# Changing an antibody Fv against a cardiolipin synthase N-terminal domain-containing protein

The target was a cardiolipin synthase N-terminal domain-containing protein from the Terrabacteria group.

Target sequence: MAKTRWSELSDREKTAVLTVGSVQISLLLTALADIYRRPAGEIRGNKWAWVAVSFVNFIGPISYFTFGRKR

Starting Fv, with each chain numbered sequentially: VH: EVQLVESGGNLVQPGGSLRLSCEVSGFPISKFFMSWVRQAPGQGLEWLSIIVKKGFAFYAESVKDRFTISRPDSKNTLYLQMNSLRAEDTGTYFCARLNLKYQGAMDVWGQGTTVTVSS VL: DIQMTQSPSSLSASVGDRVTITCQASQDIGDYLNWYQQKPGKAPKLLIYGASNLHTGVSSKFSGSGSGTHFTLTISSLQPEDIATYYCQQNGDLPISFGGGTKVEIK

Every structure and binding outcome described here was predicted by computation rather than measured.

## 1. Heavy p.Phe56Ile

Heavy p.Phe56Ile, in CDR-H2, underperformed the starting design in silico. An aromatic ring became a smaller, branched side chain, but neither design could be placed reliably on the target, so contacts offered no explanation.

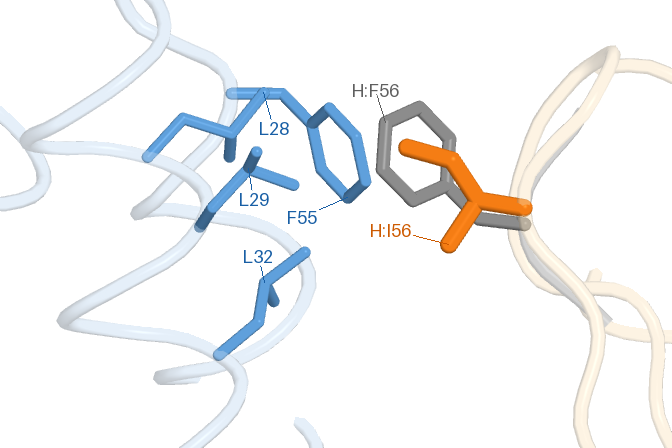
Heavy p.Phe56Ile with target Leu28, Leu29, Leu32 and Phe55, showing the old side chain in gray, the new in orange and the target in blue. Dashes in these pictures mark polar contacts in a single prediction; a bond that most other predictions lack is treated as absent in the text.

## 2. Heavy p.Lys53Trp

The predicted effect of heavy p.Lys53Trp, also in CDR-H2, was negative. Trading a flexible, charged side chain for a bulky indole left the binding mode unresolved, and the starting design remained the current lead.

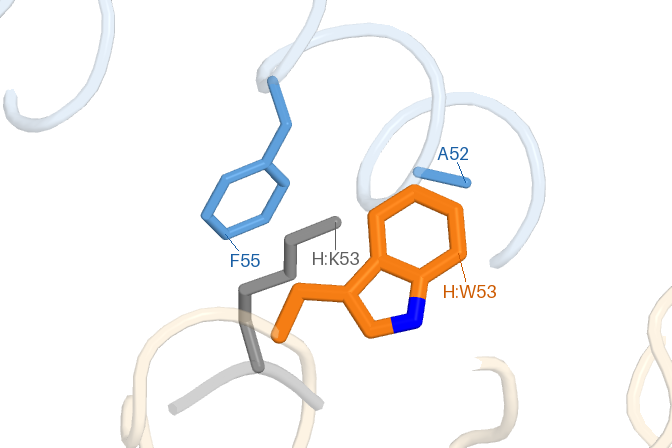
Heavy p.Lys53Trp with target Ala52 and Phe55.

## 3. Heavy p.Phe58Leu

The CDR-H2 mutant heavy p.Phe58Leu outperformed the start in silico and became the current lead. A credible complex now emerged, with the leucine resting against target Tyr36. The smaller hydrophobic side chain may have fitted more easily, although there was no dependable earlier pose for comparison.

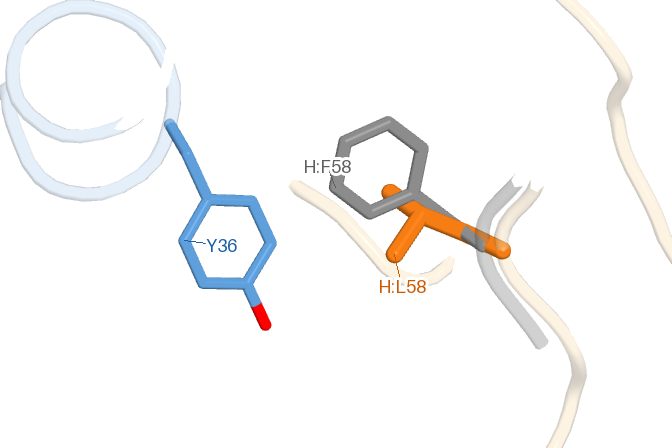
Heavy p.Phe58Leu with target Tyr36.

## 4. Heavy p.Lys53Leu and p.Leu100Pro

Together, heavy p.Lys53Leu in CDR-H2 and heavy p.Leu100Pro in CDR-H3 had a strongly negative predicted effect. Heavy Lys53 had lain against target Phe55, while heavy Leu100 had touched target Trp48 and hydrogen-bonded through its backbone to target Asn46. The mutant had no reliable pose. Proline restricts the backbone and lacks an amide hydrogen, so it may have disturbed the loop, but neither change was tested alone.

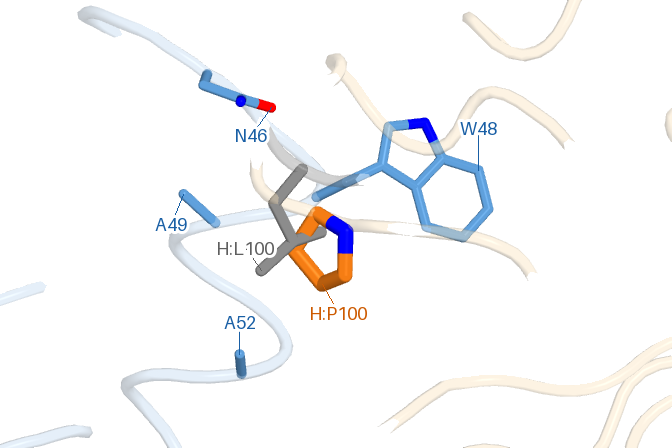
Heavy p.Leu100Pro with target Asn46, Trp48, Ala49 and Ala52.

## 5. Light p.Tyr32Asn

Light p.Tyr32Asn, in CDR-L1, had a positive predicted effect and was kept. The tyrosine had packed against target Ala40, Lys47 and Trp48, with hydrogen bonds to the backbone of target Gly45 and Lys47. Asparagine kept the Gly45 bond and both touched and hydrogen-bonded to target Asn46, suggesting that a short amide suited this polar loop.

Elsewhere, light Asp28 gained packing and a backbone-to-backbone hydrogen bond with target Gly41, and heavy Gln103 replaced heavy Leu100 as a backbone partner of target Asn46. Heavy Leu58 lost contact with target Tyr36, as did heavy Leu98 with target Trp48.

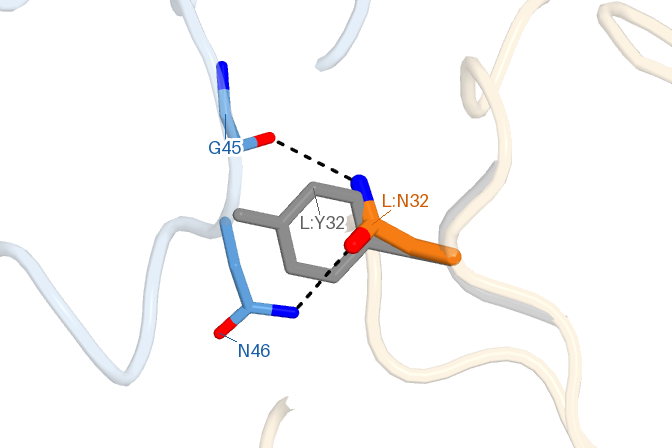
Light p.Tyr32Asn with target Gly45 and Asn46, the old binder superimposed on the new pose.

## 6. Light p.Gly30Phe

With light p.Gly30Phe in CDR-L1, the mutant underperformed the current lead in silico. Glycine had made no consistent contact, whereas the ring reached target Gly41 and Lys70, and light Asp93 met target Lys47. However, light Asp28 lost its bond and packing with target Gly41, which perhaps outweighed those gains.

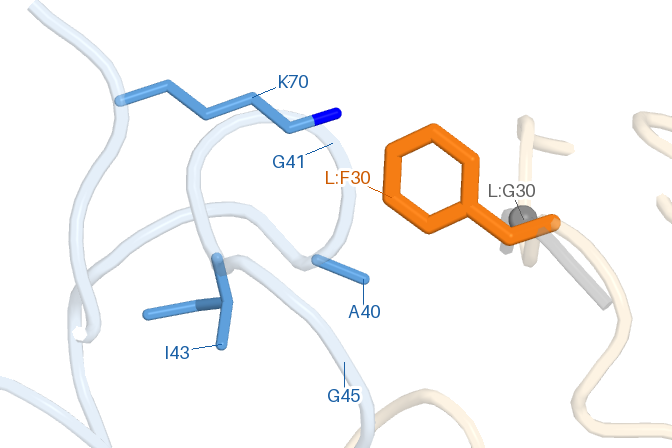
Light p.Gly30Phe with target Ala40, Gly41, Ile43, Gly45 and Lys70.

## 7. Heavy p.Phe33Trp

Heavy p.Phe33Trp, in CDR-H1, underperformed by a wide margin in silico. Phenylalanine had nestled against target Trp48, Val51 and Ala52, and with tryptophan no convincing complex formed. The larger ring probably lacked room against this helix.

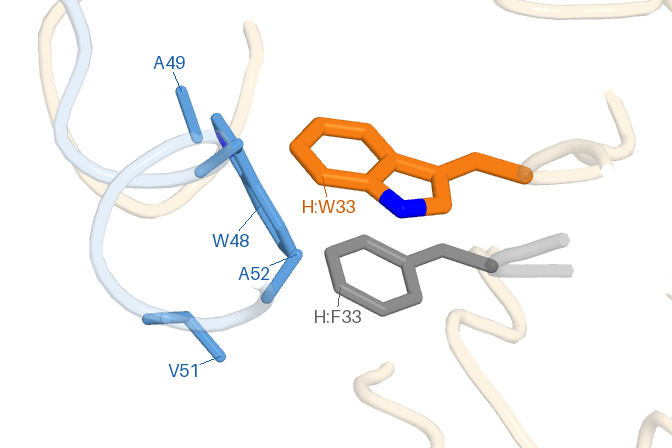
Heavy p.Phe33Trp with target Trp48, Ala49, Val51 and Ala52.

## 8. Light p.Asn32Leu

For light p.Asn32Leu, the predicted effect was strongly negative. Asparagine had hydrogen-bonded to target Gly45 and Asn46, and without it the pose became uncertain. Leucine is similar in size, but its side chain cannot form such bonds. Since tyrosine had also bonded to this loop and supported a pose, a polar group appeared important here.

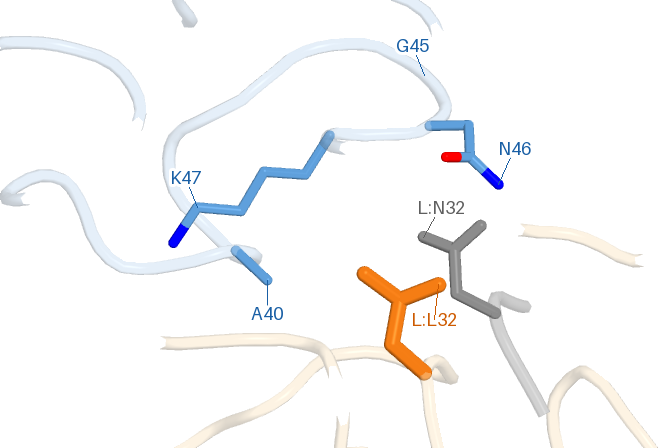
Light p.Asn32Leu with target Ala40, Gly45, Asn46 and Lys47.

## 9. Light p.Asp28Met and p.Gly92Tyr

The mutant combining light p.Asp28Met in CDR-L1 with light p.Gly92Tyr in CDR-L3 greatly underperformed in silico. The aspartate had held target Gly41, while the glycine had only grazed target Ala40 and Lys47. No trustworthy pose remained. Tyrosine may have crowded the interface, but its effect could not be separated from methionine's.

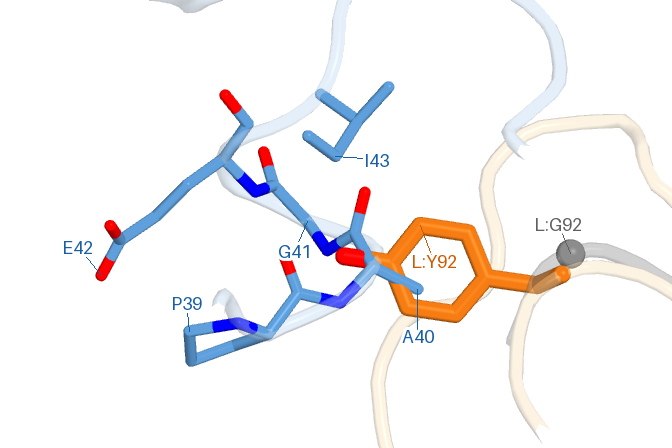
Light p.Gly92Tyr with target Pro39 through Ile43, the mutant superimposed on the earlier design's pose.

## 10. Heavy p.Val52Ala and p.Leu58Phe

Pairing heavy p.Val52Ala with the reversion heavy p.Leu58Phe in CDR-H2 had a large negative predicted effect. Valine had contacted target Trp48, Val51 and Phe55, whereas alanine only brushed Val51. The restored phenylalanine kept leucine's contact with target Trp48 and added Val51. Heavy Lys54 reached target Phe55, and light Asp28 stopped packing against target Gly41. Lost hydrophobic packing was a plausible cause, though the reversion may have contributed.

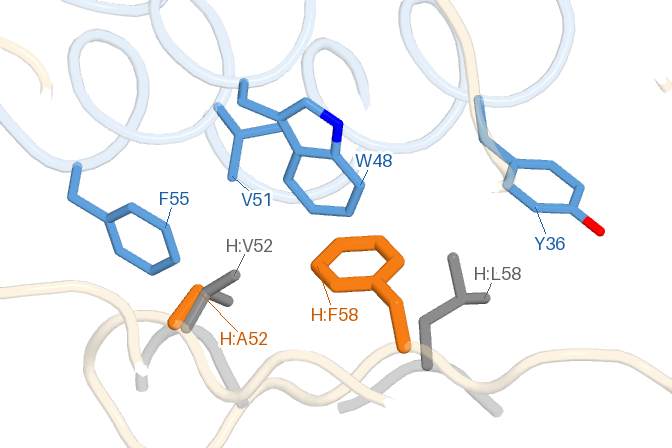
Heavy p.Val52Ala and p.Leu58Phe with target Tyr36, Trp48, Val51 and Phe55.

## 11. Light p.Gly92Pro

Light p.Gly92Pro severely underperformed the current lead in silico. Although glycine had merely skimmed target Ala40 and Lys47, the mutant lacked a dependable pose. CDR-L3 may have needed glycine's small size or backbone freedom, which would also fit the earlier tyrosine-containing mutant.

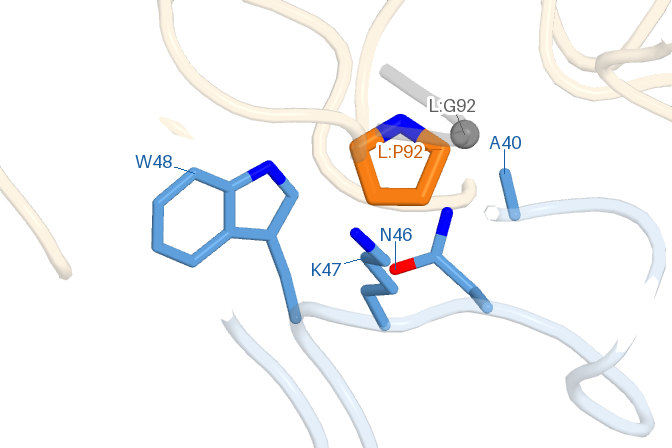
Light p.Gly92Pro with target Ala40, Asn46, Lys47 and Trp48.

## 12. Heavy p.Phe56Ile

Heavy p.Phe56Ile, now made in the current lead, again had a negative predicted effect. Phenylalanine had spanned target Leu29, Leu32 and Phe55, but isoleucine reached only Phe55, suggesting that this hydrophobic patch called for the broader ring. Heavy Leu58 regained target Tyr36, while light Asp28 lost its hold on target Gly41.

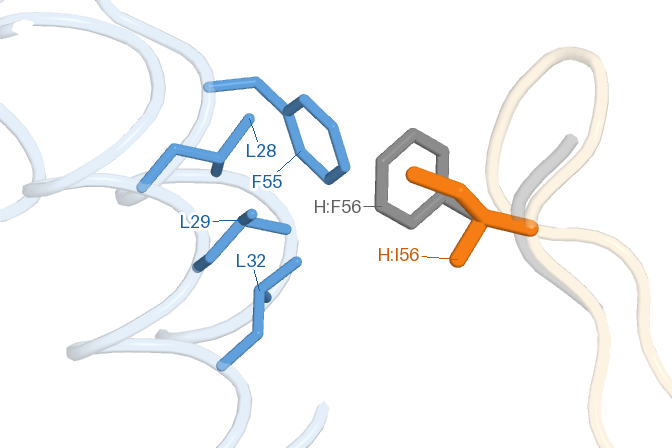
Heavy p.Phe56Ile with target Leu28, Leu29, Leu32 and Phe55.

## 13. Heavy p.Gln103His

The predicted effect of heavy p.Gln103His, in CDR-H3, was essentially neutral, and the change was not kept. Both residues hydrogen-bonded to target Asn46 through their backbone, which probably explained why the side chain mattered little.

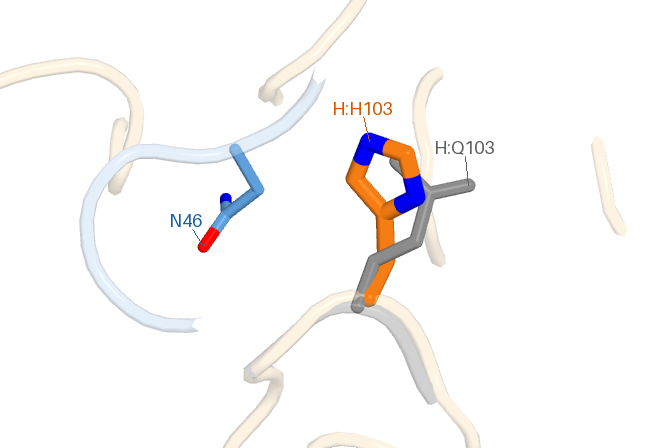
Heavy p.Gln103His with target Asn46.

## 14. Heavy p.Ile50Leu

In CDR-H2, heavy p.Ile50Leu underperformed in silico. Both isomers touched target Trp48, so the visible differences lay elsewhere. New hydrogen bonds joined the light Asn91 backbone to target Trp48 and light Asp93 to the target Ala40 backbone, while light Asp28 let go of target Gly41. Altered branching may have shifted how the Fv sat.

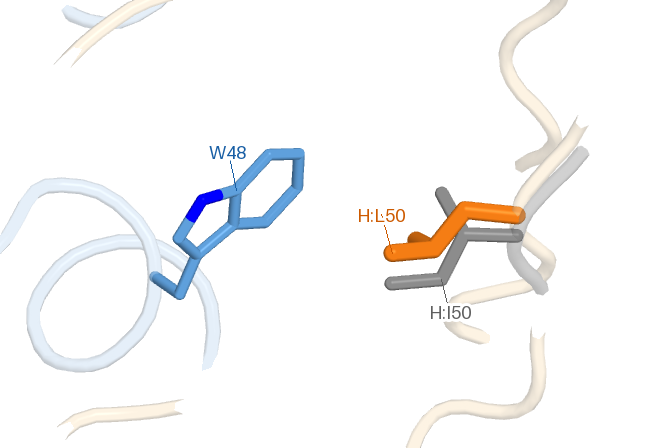
Heavy p.Ile50Leu with target Trp48.

## 15. Heavy p.Leu100Glu

Heavy p.Leu100Glu, in CDR-H3, had a sharply negative predicted effect. Leucine had leaned on target Trp48, and the mutant could not be placed with confidence. Burying a carboxylate beside that ring would probably have been costly.

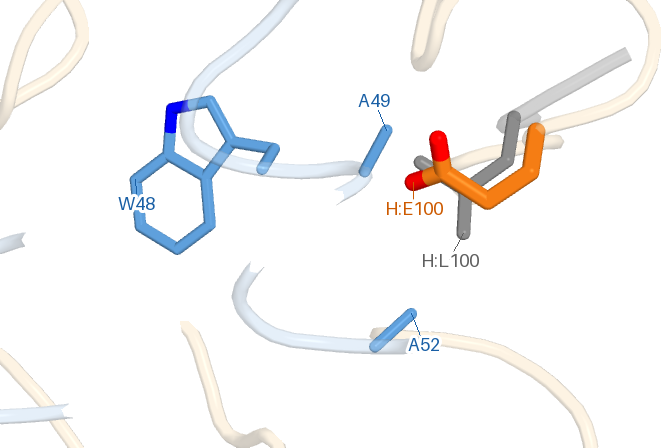
Heavy p.Leu100Glu with target Trp48, Ala49 and Ala52.

## 16. Heavy p.Gly104Ala and light p.Leu94Val

Carrying heavy p.Gly104Ala in CDR-H3 and light p.Leu94Val in CDR-L3, this mutant outperformed the current lead in silico and replaced it. Alanine reached target Trp48, where glycine had made no lasting contact. Valine kept leucine's contact with Trp48 and added target Tyr36.

Heavy Leu58 also regained Tyr36, light Asp93 bonded to the target Ala40 backbone, and heavy Gln103 exchanged its hydrogen bond to target Asn46 for packing. Compact nonpolar groups seemed to suit the target's aromatic rings, but neither change could be credited alone.

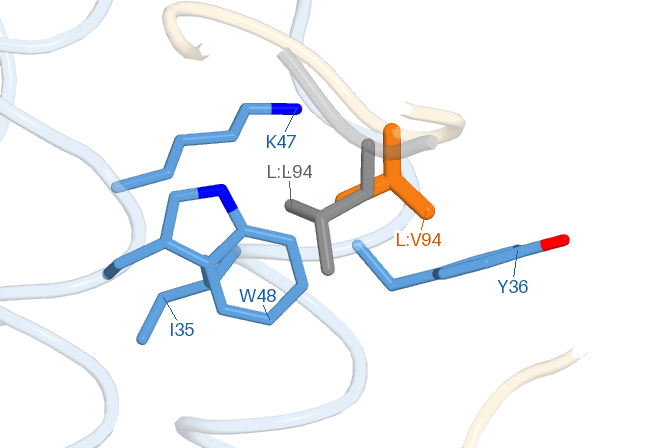
Light p.Leu94Val with target Ile35, Tyr36, Lys47 and Trp48.

## 17. Light p.Pro95Leu

The predicted effect of light p.Pro95Leu, in CDR-L3, was positive, and the change was carried forward. Neither residue consistently touched the target. Neighbouring light Val94 gained target Lys47, while heavy Phe56 lost target Leu29, and heavy Leu100 and Ala104 lost target Trp48. These contacts did not explain the gain, though removing proline may have let the loop settle differently.

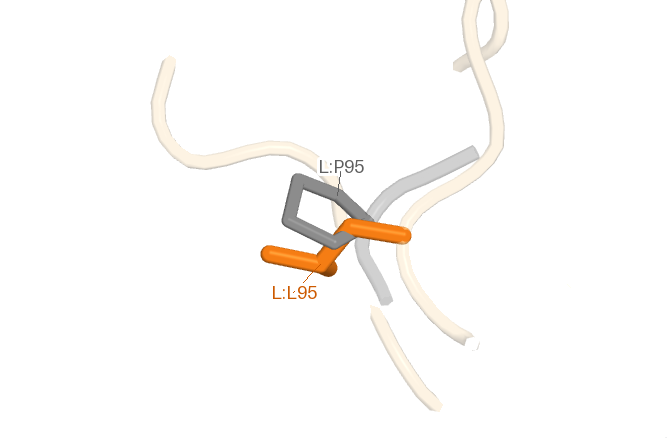
Light p.Pro95Leu, with no target residue near enough to draw.

## 18. Heavy p.Ile50Phe

Heavy p.Ile50Phe underperformed the current lead in silico. The ring preserved isoleucine's contact with target Trp48, and heavy Ala104 regained that residue, so contacts gave no clear cause. Taken with the leucine mutant, this suggested a preference for isoleucine's shape.

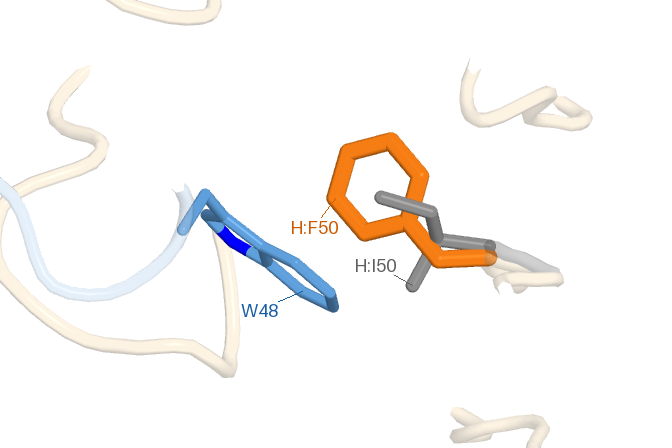
Heavy p.Ile50Phe with target Trp48.

## The final design

Mutant 17 was the best overall and far outperformed the start in silico, with a confidently predicted interface. It carried heavy p.Phe58Leu and p.Gly104Ala, plus light p.Tyr32Asn, p.Leu94Val and p.Pro95Leu.

Final Fv: VH: EVQLVESGGNLVQPGGSLRLSCEVSGFPISKFFMSWVRQAPGQGLEWLSIIVKKGFALYAESVKDRFTISRPDSKNTLYLQMNSLRAEDTGTYFCARLNLKYQAAMDVWGQGTTVTVSS VL: DIQMTQSPSSLSASVGDRVTITCQASQDIGDNLNWYQQKPGKAPKLLIYGASNLHTGVSSKFSGSGSGTHFTLTISSLQPEDIATYYCQQNGDVLISFGGGTKVEIK

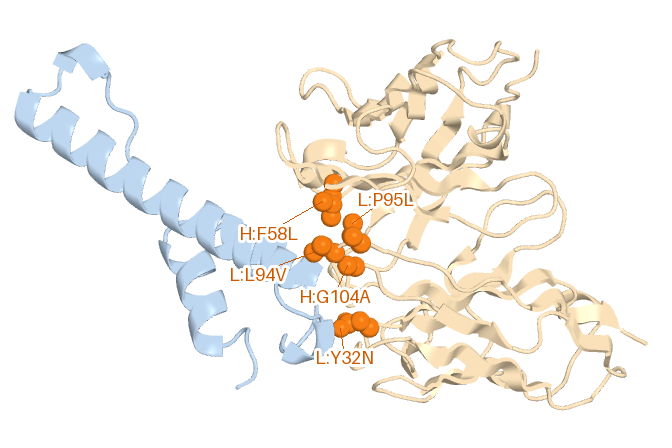
The final complex, with the target pale blue, the binder pale orange and side chains that differ from the start as orange spheres.

## What this target wanted from a binder

The predictions favored closely fitted hydrophobic side chains around target Trp48, supplied by heavy Phe33, Ile50, Val52 and Leu58 and light Val94. The last two also met target Tyr36. Heavy Val52, Lys53 and Phe56 covered target Phe55, with the ring of heavy Phe56 extending to target Leu32.

Alongside this patch, they favored polar contacts: a short amide at light 32 for target Gly45 and Asn46, backbone hydrogen bonds from light Asp28 to target Gly41, light Asn91 to target Asn46 and light Val94 to target Trp48, and a salt bridge between light Asp93 and target Lys47. CDR-L3 fared best with glycine at light 92 and leucine at light 95.

The predictions argued against extra bulk at heavy 33 or light 30, replacing heavy Ile50, removing the ring at heavy 56, a negative charge at heavy 100, a nonpolar side chain at light 32 and proline at light 92. Added contacts did not help mutants that also loosened light Asp28 from target Gly41.